# A nanobody against a tyrosine loop of inosine-5'-monophosphate dehydrogenase

A tyrosine sits in a loop near the start of the target chain, between a histidine and a glutamate, and all three of the nanobody's CDR loops reach it. The target is inosine-5'-monophosphate dehydrogenase from Eubacteriales, possibly just one domain of it. Every structure and binding verdict here comes from computation, not from measurement.

Target sequence: MKIRDIMHYEVVMLNPEDTVKKALDLMNEKKINGAPVVDKYRKLQGIVVKADIYRFLIEEGHYDTYPISNIMTKSVVTADIDEDIVDAAQKIIENNIEAIPILEDKKVVGLLSMENIIEHFIELNKRR

Starting nanobody: EVQLVESGGGLVQTGDSLRLSCAASGSGVNLKYVAWFRQAPGKQRELVARVQDGVPPLYADFAKVRFTISRDTAKQTVYLQMSSLRPEDTAVYYCAVEQNYRRYWGQGTQVTVSS

Folding the sequences together gives this model.
Amino acid sequence: MKIRDIMHYEVVMLNPEDTVKKALDLMNEKKINGAPVVDKYRKLQGIVVKADIYRFLIEEGHYDTYPISNIMTKSVVTADIDEDIVDAAQKIIENNIEAIPILEDKKVVGLLSMENIIEHFIELNKRR
Amino acid sequence: EVQLVESGGGLVQTGDSLRLSCAASGSGVNLKYVAWFRQAPGKQRELVARVQDGVPPLYADFAKVRFTISRDTAKQTVYLQMSSLRPEDTAVYYCAVEQNYRRYWGQGTQVTVSS
């Protein structure tokens, strides 16, 4: 089973210049915990998760008007759309992360989360 | 809410062509994120082809040369043009649309390719 077979194609993406406020508002509205950060060519620049936003905002002198480029994780574990789901799950576990950006020809086309993988295996076990 | 109805399946011979249609209905249907999947007996569902804003269409290796996904937004319809059909293409074919971060499925249409 490849990532392409289970991933969702409509993905929330952010730009490095988006504000912390915009990112947090969007994540709350869409009920998601993180998003890839991309440039205008869909090239991956980083990943932002809610925990990073909250950690940033707790500190004095940090405001929700800051660009997310100031808080995003730039060293990002990724997977290719043709990779196996078990290998992707292993990357998530081994790197102690909750989600990985999915690439197709060096462009971000999705985000694969531990929740997505779990939902897939739950669906698989409910068949029959 | 989006409702999908596939049509165009049937029994055909090896080497034949077939066009599948997926009629979408509902408020605000945009067809920006559409795909065809298939599931053969005893196998897992697999992607056939996908259209996604901002990237070229994606095709599974078995579909790359022989199948074409397309959309007619005026008719709110997604198509899968299949050519050079083989017995291993026998499956139920499902249309999928993603909108408002939800995925909608059709009920599927059976394609059977005889030797």
């Amino acid at each position: 089973m490849k990532i392409r077979d289970i991933m969702h194609y409509e993905v929330v993406m952010l730009n490095p210049e988006d504000t912390v406020k915009k990112a947090l508002d969007l994540m709350n509205e869409k009920k998601i915990n993180g998003a890839p950060v991309v440039d205008k060519y869909r090239k991956l620049q980083g990943i932002v998760v809610k925990a990073d936003i909250y950690r940033f905002l707790i500190e004095e002198g940090h405001y929700d008007t800051y660009p997310i480029s100031n808080i995003m994780t730039k060293s990002v574990v990724t997977a290719d759309i043709d990779e196996d789901i078990v290998d992707a799950a292993q990357k998530i576990i081994e790197n102690n992360i909750e989600a990985i950006p999915i690439l197709e020809d060096k462009k971000v086309v999705g985000l694969l989360s531990m929740e997505n993988i779990i939902e897939h295996f739950i669906e698989l076990n409910k068949r029959r | 809410e989006v409702q999908l109805v596939e049509s165009g399946g049937g029994l055909v011979q090896t080497g034949d062509s077939l066009r599948l249609s997926c009629a979408a209905s509902g408020s605000g249907v945009n067809l920006k994120y559409v795909a065809w999947f298939r599931q053969a007996p005893g196998k897992q569902r697999e992607l056939v082809a996908r259209v996604q804003d901002g990237v070229p269409p994606l095709y599974a290796d078995f579909a790359k040369v022989r199948f074409t996904i397309s959309r007619d937004t005026a008719k709110q319809t997604v198509y899968l043009q299949m050519s050079s059909l083989r017995p291993e293409d026998t499956a139920v074919y499902y249309c999928a649309v993603e909108q408002n971060y939800r995925r909608y499925w059709g009920q599927g249409t059976q394609v059977t390719v005889s030797s």

Residues are numbered sequentially along each chain rather than by an antibody scheme, and belong to the nanobody unless marked as the target's. The tyrosine is target Y9. Each variant is built on and compared with the baseline, the best design up to that point.

## CDR2 and CDR3 along the tyrosine loop

What happens when R50L, Q52M and Y101A come together? In CDR2, R50 lies against target Y9 and forms a salt bridge with target E104, while Q52 contacts target Y9 and V109 and hydrogen-bonds to their backbones. Y101 in CDR3 covers target E10, V11, V12 and K30.

Result: The variant is predicted to bind far more weakly, with no reliable pose. It removes two polar side chains and a broad ring at once, so no single substitution can be blamed.

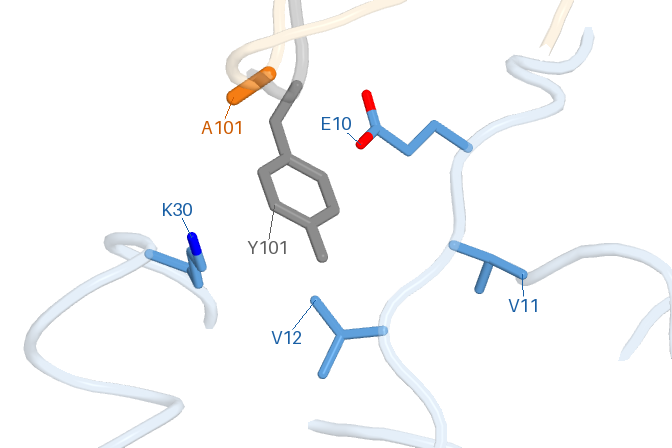
Y101A overlaid on the baseline pose near target E10, V11, V12 and K30, with the old side chain gray, the new one orange and target residues blue. Dashes in these pictures mark polar contacts in a single prediction; a bond that most other predictions lack is treated as absent in the text.

How does E98H fare? E98 in CDR3 rests on target H8 and Y9 and hydrogen-bonds to the backbone of target Y9 and E10.

Result: A much weaker binder is expected, and its position on the target is uncertain. A carboxylate accepts hydrogen bonds well from backbone NH groups, and histidine probably cannot reproduce that arrangement.

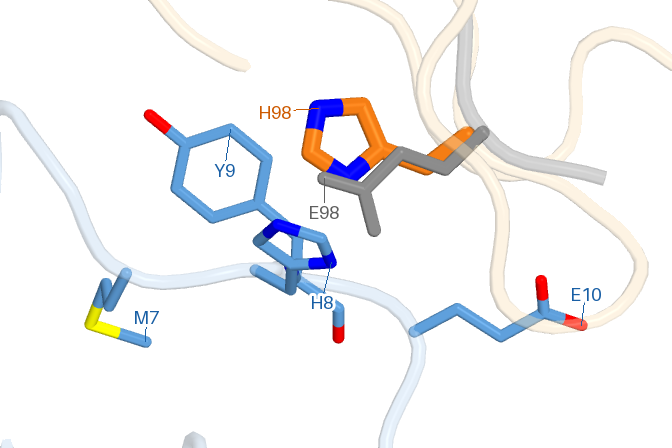
E98H overlaid on the baseline pose beside target M7, H8, Y9 and E10.

What does Y101L do? Besides covering target E10, V11, V12 and K30, Y101 uses its own backbone to hydrogen-bond to target E10.

Result: This variant is predicted to bind more tightly and becomes the baseline. Leucine keeps the hydrogen bond and all the packing except that on target V11. A compact hydrophobic group may suit target V12 and the hydrocarbon stem of target K30 better than a ring does.

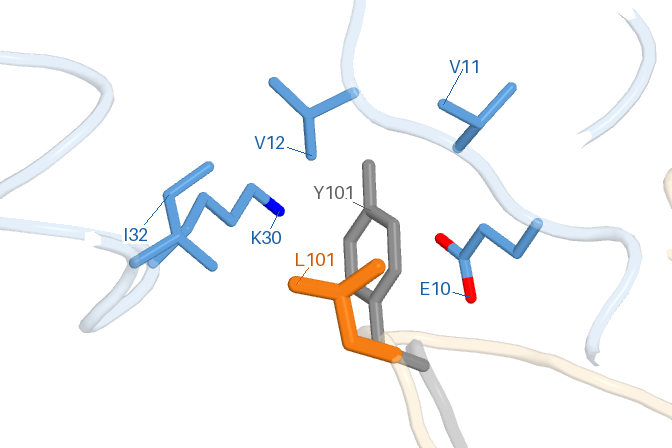
Y101L among target E10, V11, V12, K30 and I32.

## Backbone contacts and the rim

What is the effect of Y59E? Y59 in CDR2 hydrogen-bonds to target R4 through its backbone.

Result: The variant is expected to be a weaker binder. That bond survives, but Q52 loses its hydrogen bond to target Y9 and its packing on target V109. The effect seems indirect, perhaps a shift in CDR2.

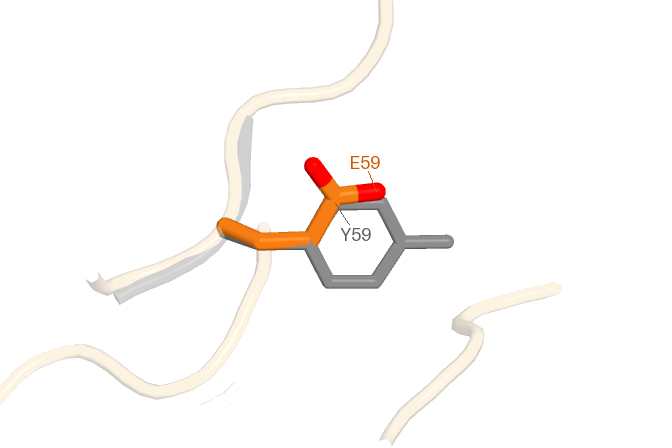
Y59E, with no target residue close enough to draw.

Does R102K make a difference? R102 in CDR3 only grazes target E10.

Result: The design is predicted to bind more tightly, so K102 joins the baseline. Lysine is just as peripheral, but R103 now packs against target H8, and framework R45 no longer sits close to the like charge of target R127. A small adjustment of the whole pose may account for the gain.

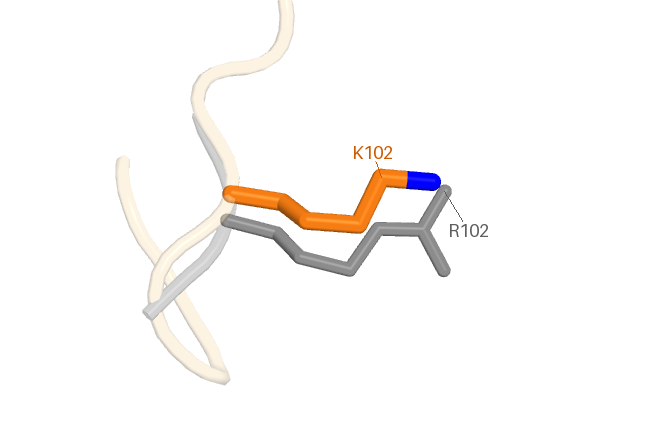
R102K, with no target residue near enough to be shown.

What about N100Y? N100 in CDR3 holds target E10 with a backbone hydrogen bond.

Result: This one is predicted to bind more weakly. The bond remains and the ring adds no contact, so the contacts do not explain the drop.

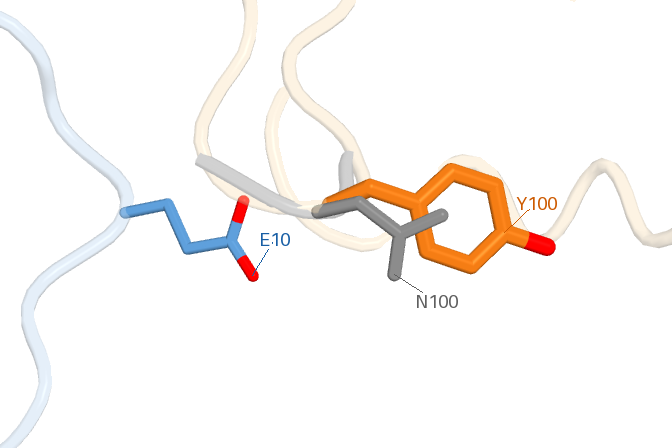
N100Y next to target E10.

How do G54P, V55L and Y59I act together in CDR2? G54 brushes target R42, V55 rests on target R42 and V109, and Y59 makes its backbone bond to target R4.

Result: Predicted binding is about the same, and the baseline stays. P54 still brushes target R42, L55 packs only on that arginine, and I59 hardly reaches target R4. D53 also loses its backbone bond to target R42. These rim contacts may be dispensable, or the substitutions may offset one another.

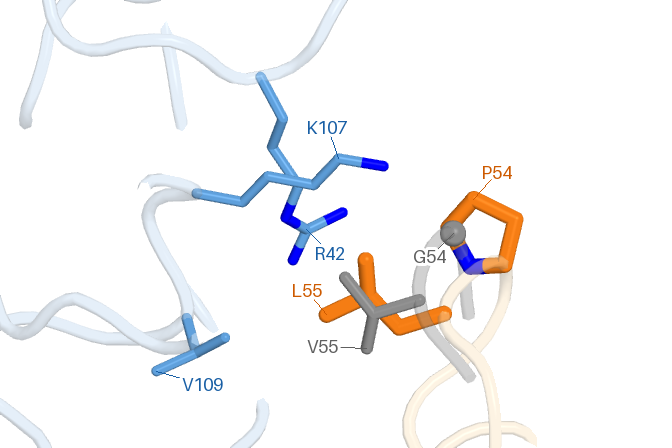
V55L and G54P near target R42, K107 and V109.

## Side chains around the loop and its neighboring strands

What follows from L58I? L58 in CDR2 lies against target R4, in the first helix.

Result: Although the side chains are isomers, the variant is expected to be a much weaker binder. I58 contacts target E104 instead, Q52 lets go of target Y9, and R103 loses its packing on target H8. Isoleucine branches closer to the backbone, which may change how CDR2 seats.

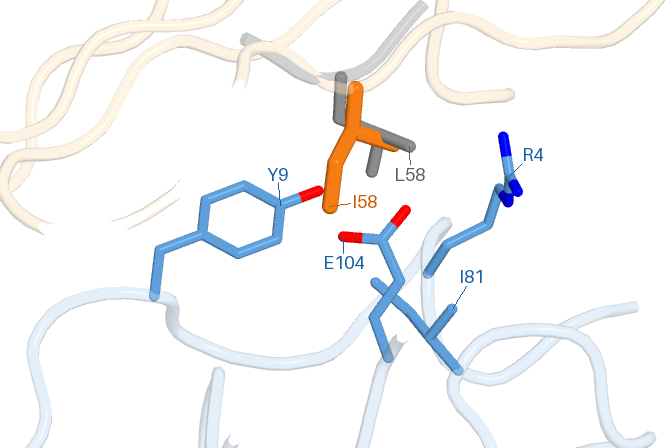
L58I among target R4, Y9, I81 and E104.

What does R103Y bring? R103 in CDR3 hydrogen-bonds to the backbone of target M7 and lies along target H8.

Result: It is predicted to bind far more weakly, and no dependable pose emerges. Arginine's long, flexible side chain is well suited to donating a hydrogen bond to a backbone carbonyl, a job the stiffer tyrosine probably cannot do here.

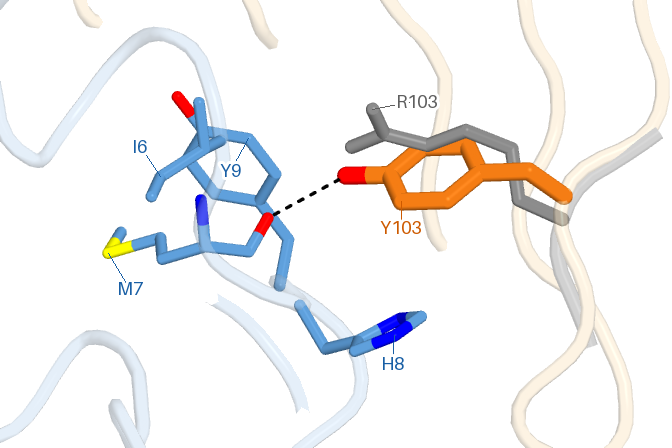
R103Y beside target I6, M7, H8 and Y9.

How does G54Q play out? The CDR2 glycine has only its glancing contact with target R42.

Result: The prediction is for a much weaker binder. Q54 finds no lasting partner, while D53 loses its bond to target R42, V55 its packing on target V109 and R103 its packing on target H8. The proline-containing variant also lost the D53 bond without a net cost, so that loss is unlikely to be the whole cause. Glycine and proline both favor turns, and loop shape may be what matters.

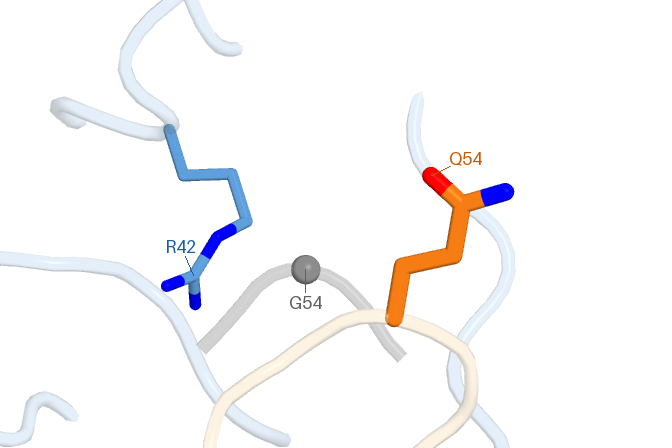
G54Q near target R42.

What does R50A do on its own? R50 pairs with target E104 and presses against target Y9.

Result: The variant is predicted to bind far more weakly. Alanine still touches the tyrosine, but the salt bridge is gone. So are the salt bridge from R45 to target E123 and the packing of V55 on target V109 and L58 on target R4. R50 likely helps hold this whole face in register.

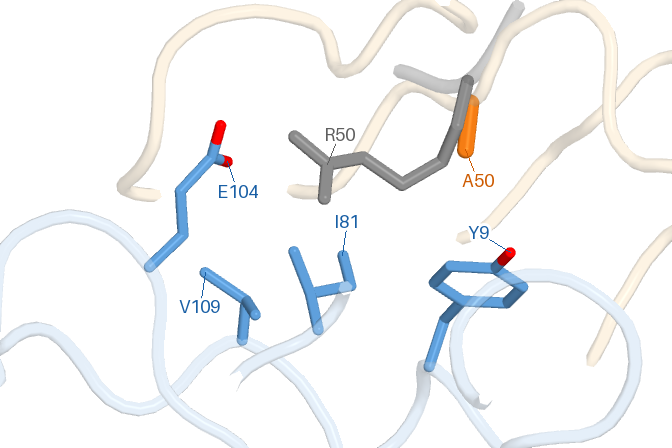
R50A with target Y9, I81, E104 and V109.

Where does L101K lead? L101 packs against target E10, V12 and K30 and has a backbone bond to target E10.

Result: A far weaker binder is expected. Lysine retains only the backbone bond. Framework L47 also loses contact with target Y9, Q99 its backbone bond to target E10 and R103 its packing on target H8. A positive charge is probably a poor match for a partly hydrophobic patch that includes target K30.

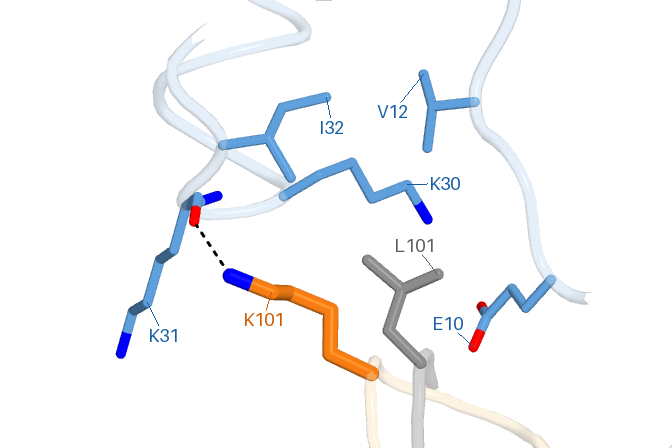
L101K beside target E10, V12, K30, K31 and I32.

## CDR1, CDR3 and the flanking contacts

What comes of combining Y33T, V34A and E98D? In CDR1, Y33 rests on target Y9 and E10, while V34 has no consistent target contact. E98 packs on target H8 and Y9 and bonds to the backbone of target Y9 and E10.

Result: The combination is predicted to bind more tightly, and all three substitutions enter the baseline. T33 touches the same residues as before, and A34 still has no steady contact. D98 packs on target H8 and E10 and keeps the bond to target Y9. Shorter side chains may let the target loop nestle closer, though the credit cannot be divided among them.

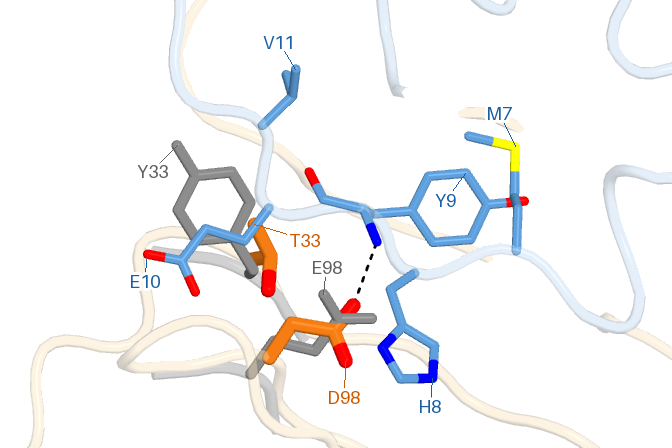
E98D and Y33T along target M7, H8, Y9, E10 and V11.

What does T33W change? T33 sits against target Y9 and E10.

Result: This variant is expected to be a much weaker binder. Tryptophan keeps both contacts and even adds a hydrogen bond to the backbone of target Y9. However, D98 and Q99 both lose hold of target E10, suggesting that the large ring crowds CDR3.

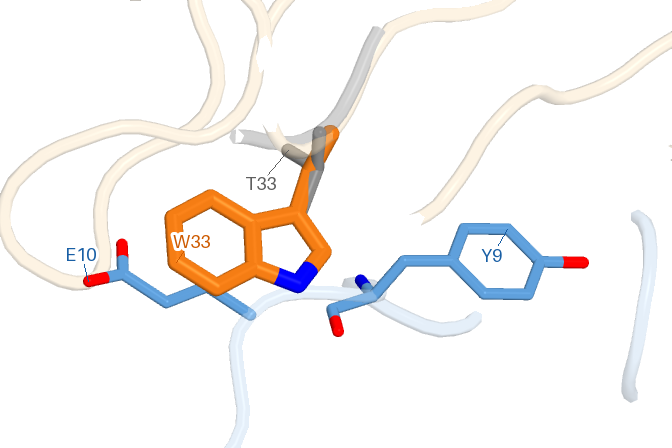
T33W against target Y9 and E10.

How does D98K fare? D98 contacts target H8 and E10 and hydrogen-bonds to the backbone of target Y9.

Result: The design is predicted to bind far more weakly, with no trustworthy pose. Lysine might seem a natural partner for target E10, but it cannot accept a hydrogen bond from a backbone NH. Together with E98H, this points to a need for an acid here.

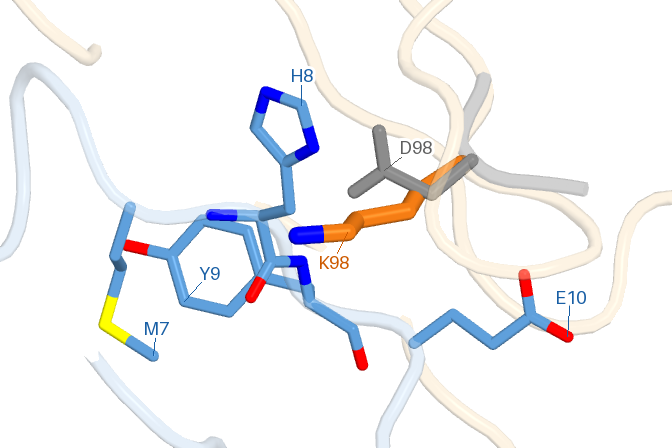
D98K overlaid on the baseline pose near target M7, H8, Y9 and E10.

What is the effect of N100D? The backbone of N100 bonds to target E10.

Result: Predicted binding is essentially unchanged, and N100 stays. Aspartate makes the same bond. Given the earlier tyrosine variant, size may matter more than charge at this position.

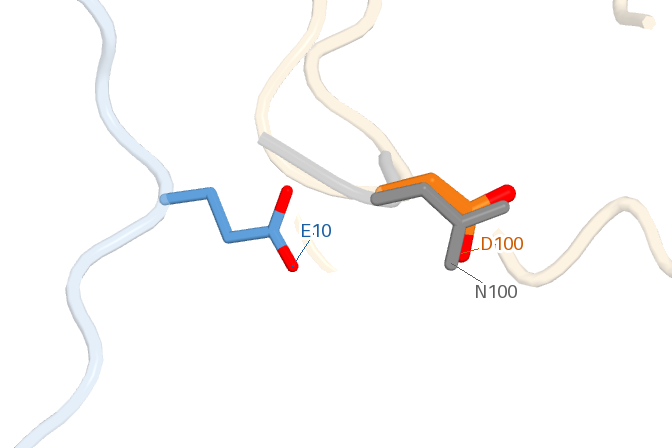
N100D next to target E10.

What happens with L58I, Y59W and R103E together? L58 now packs on target R4 and E104, Y59 has its backbone bond to target R4, and R103 engages target M7 and H8.

Result: The variant is expected to be a far weaker binder, and its pose is unresolved. L58I was costly alone, and glutamate cannot replace arginine as a hydrogen-bond donor, so both are plausible causes. The part played by Y59W is unknown.

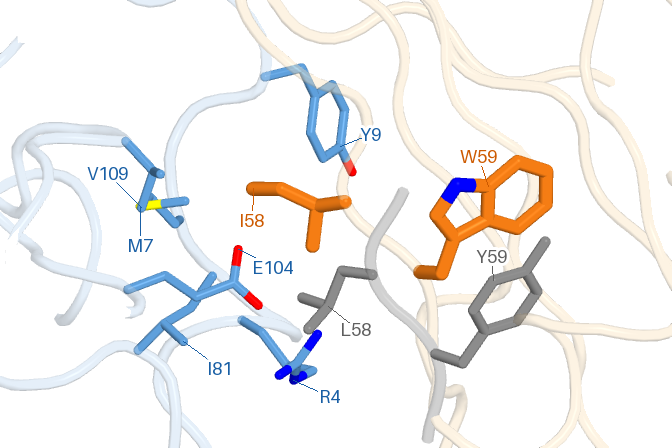
L58I and Y59W near target R4, M7, Y9, I81, E104 and V109.

## What this target wants

The best design overall carries Y33T, V34A, E98D, Y101L and R102K. It is predicted to bind far more tightly than the starting nanobody, with a confidently modelled interface.

Final nanobody: EVQLVESGGGLVQTGDSLRLSCAASGSGVNLKTAAWFRQAPGKQRELVARVQDGVPPLYADFAKVRFTISRDTAKQTVYLQMSSLRPEDTAVYYCAVDQNLKRYWGQGTQVTVSS

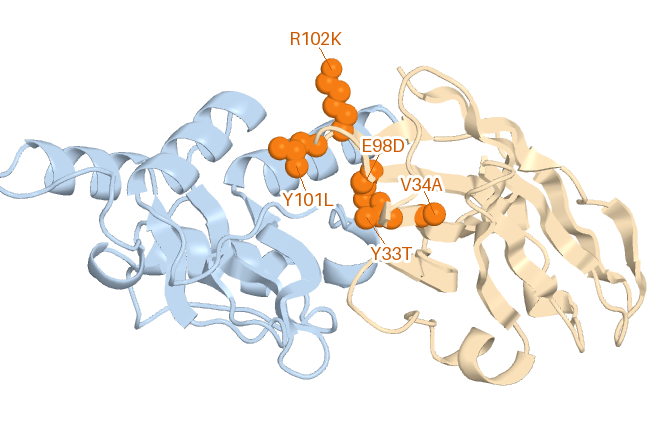
The whole final complex, with the target pale blue, the nanobody pale orange and the side chains that differ from the start as orange spheres.

The predictions favor a close grip on the target loop from M7 to V12, much of it through that loop's backbone. They favor an acid at nanobody position 98 for the backbone of target Y9, arginine at 103 for that of target M7, and leucine at 101 against target V12. The backbones of Q99, N100 and L101 hold target E10. Position 100 does best with asparagine or aspartate, and 102 with lysine. Threonine at 33 is favored in company with A34 and D98.

Alongside the loop, the predictions favor R50 bridging to target E104 and L58 against target R4. Q52 links target Y9 and V109, though it is never varied alone. The framework contacts of R45 with target E123 and L47 with target R4, D5 and Y9 persist but are untested.

The predictions argue against tryptophan at 33, tyrosine at 100 or 103, histidine or lysine at 98, and lysine at 101. In CDR2 they disfavor alanine at 50, glutamine at 54, isoleucine at 58 and glutamate at 59. Throughout, they tend to reward side chains that preserve their neighbors' contacts over those that add bulk.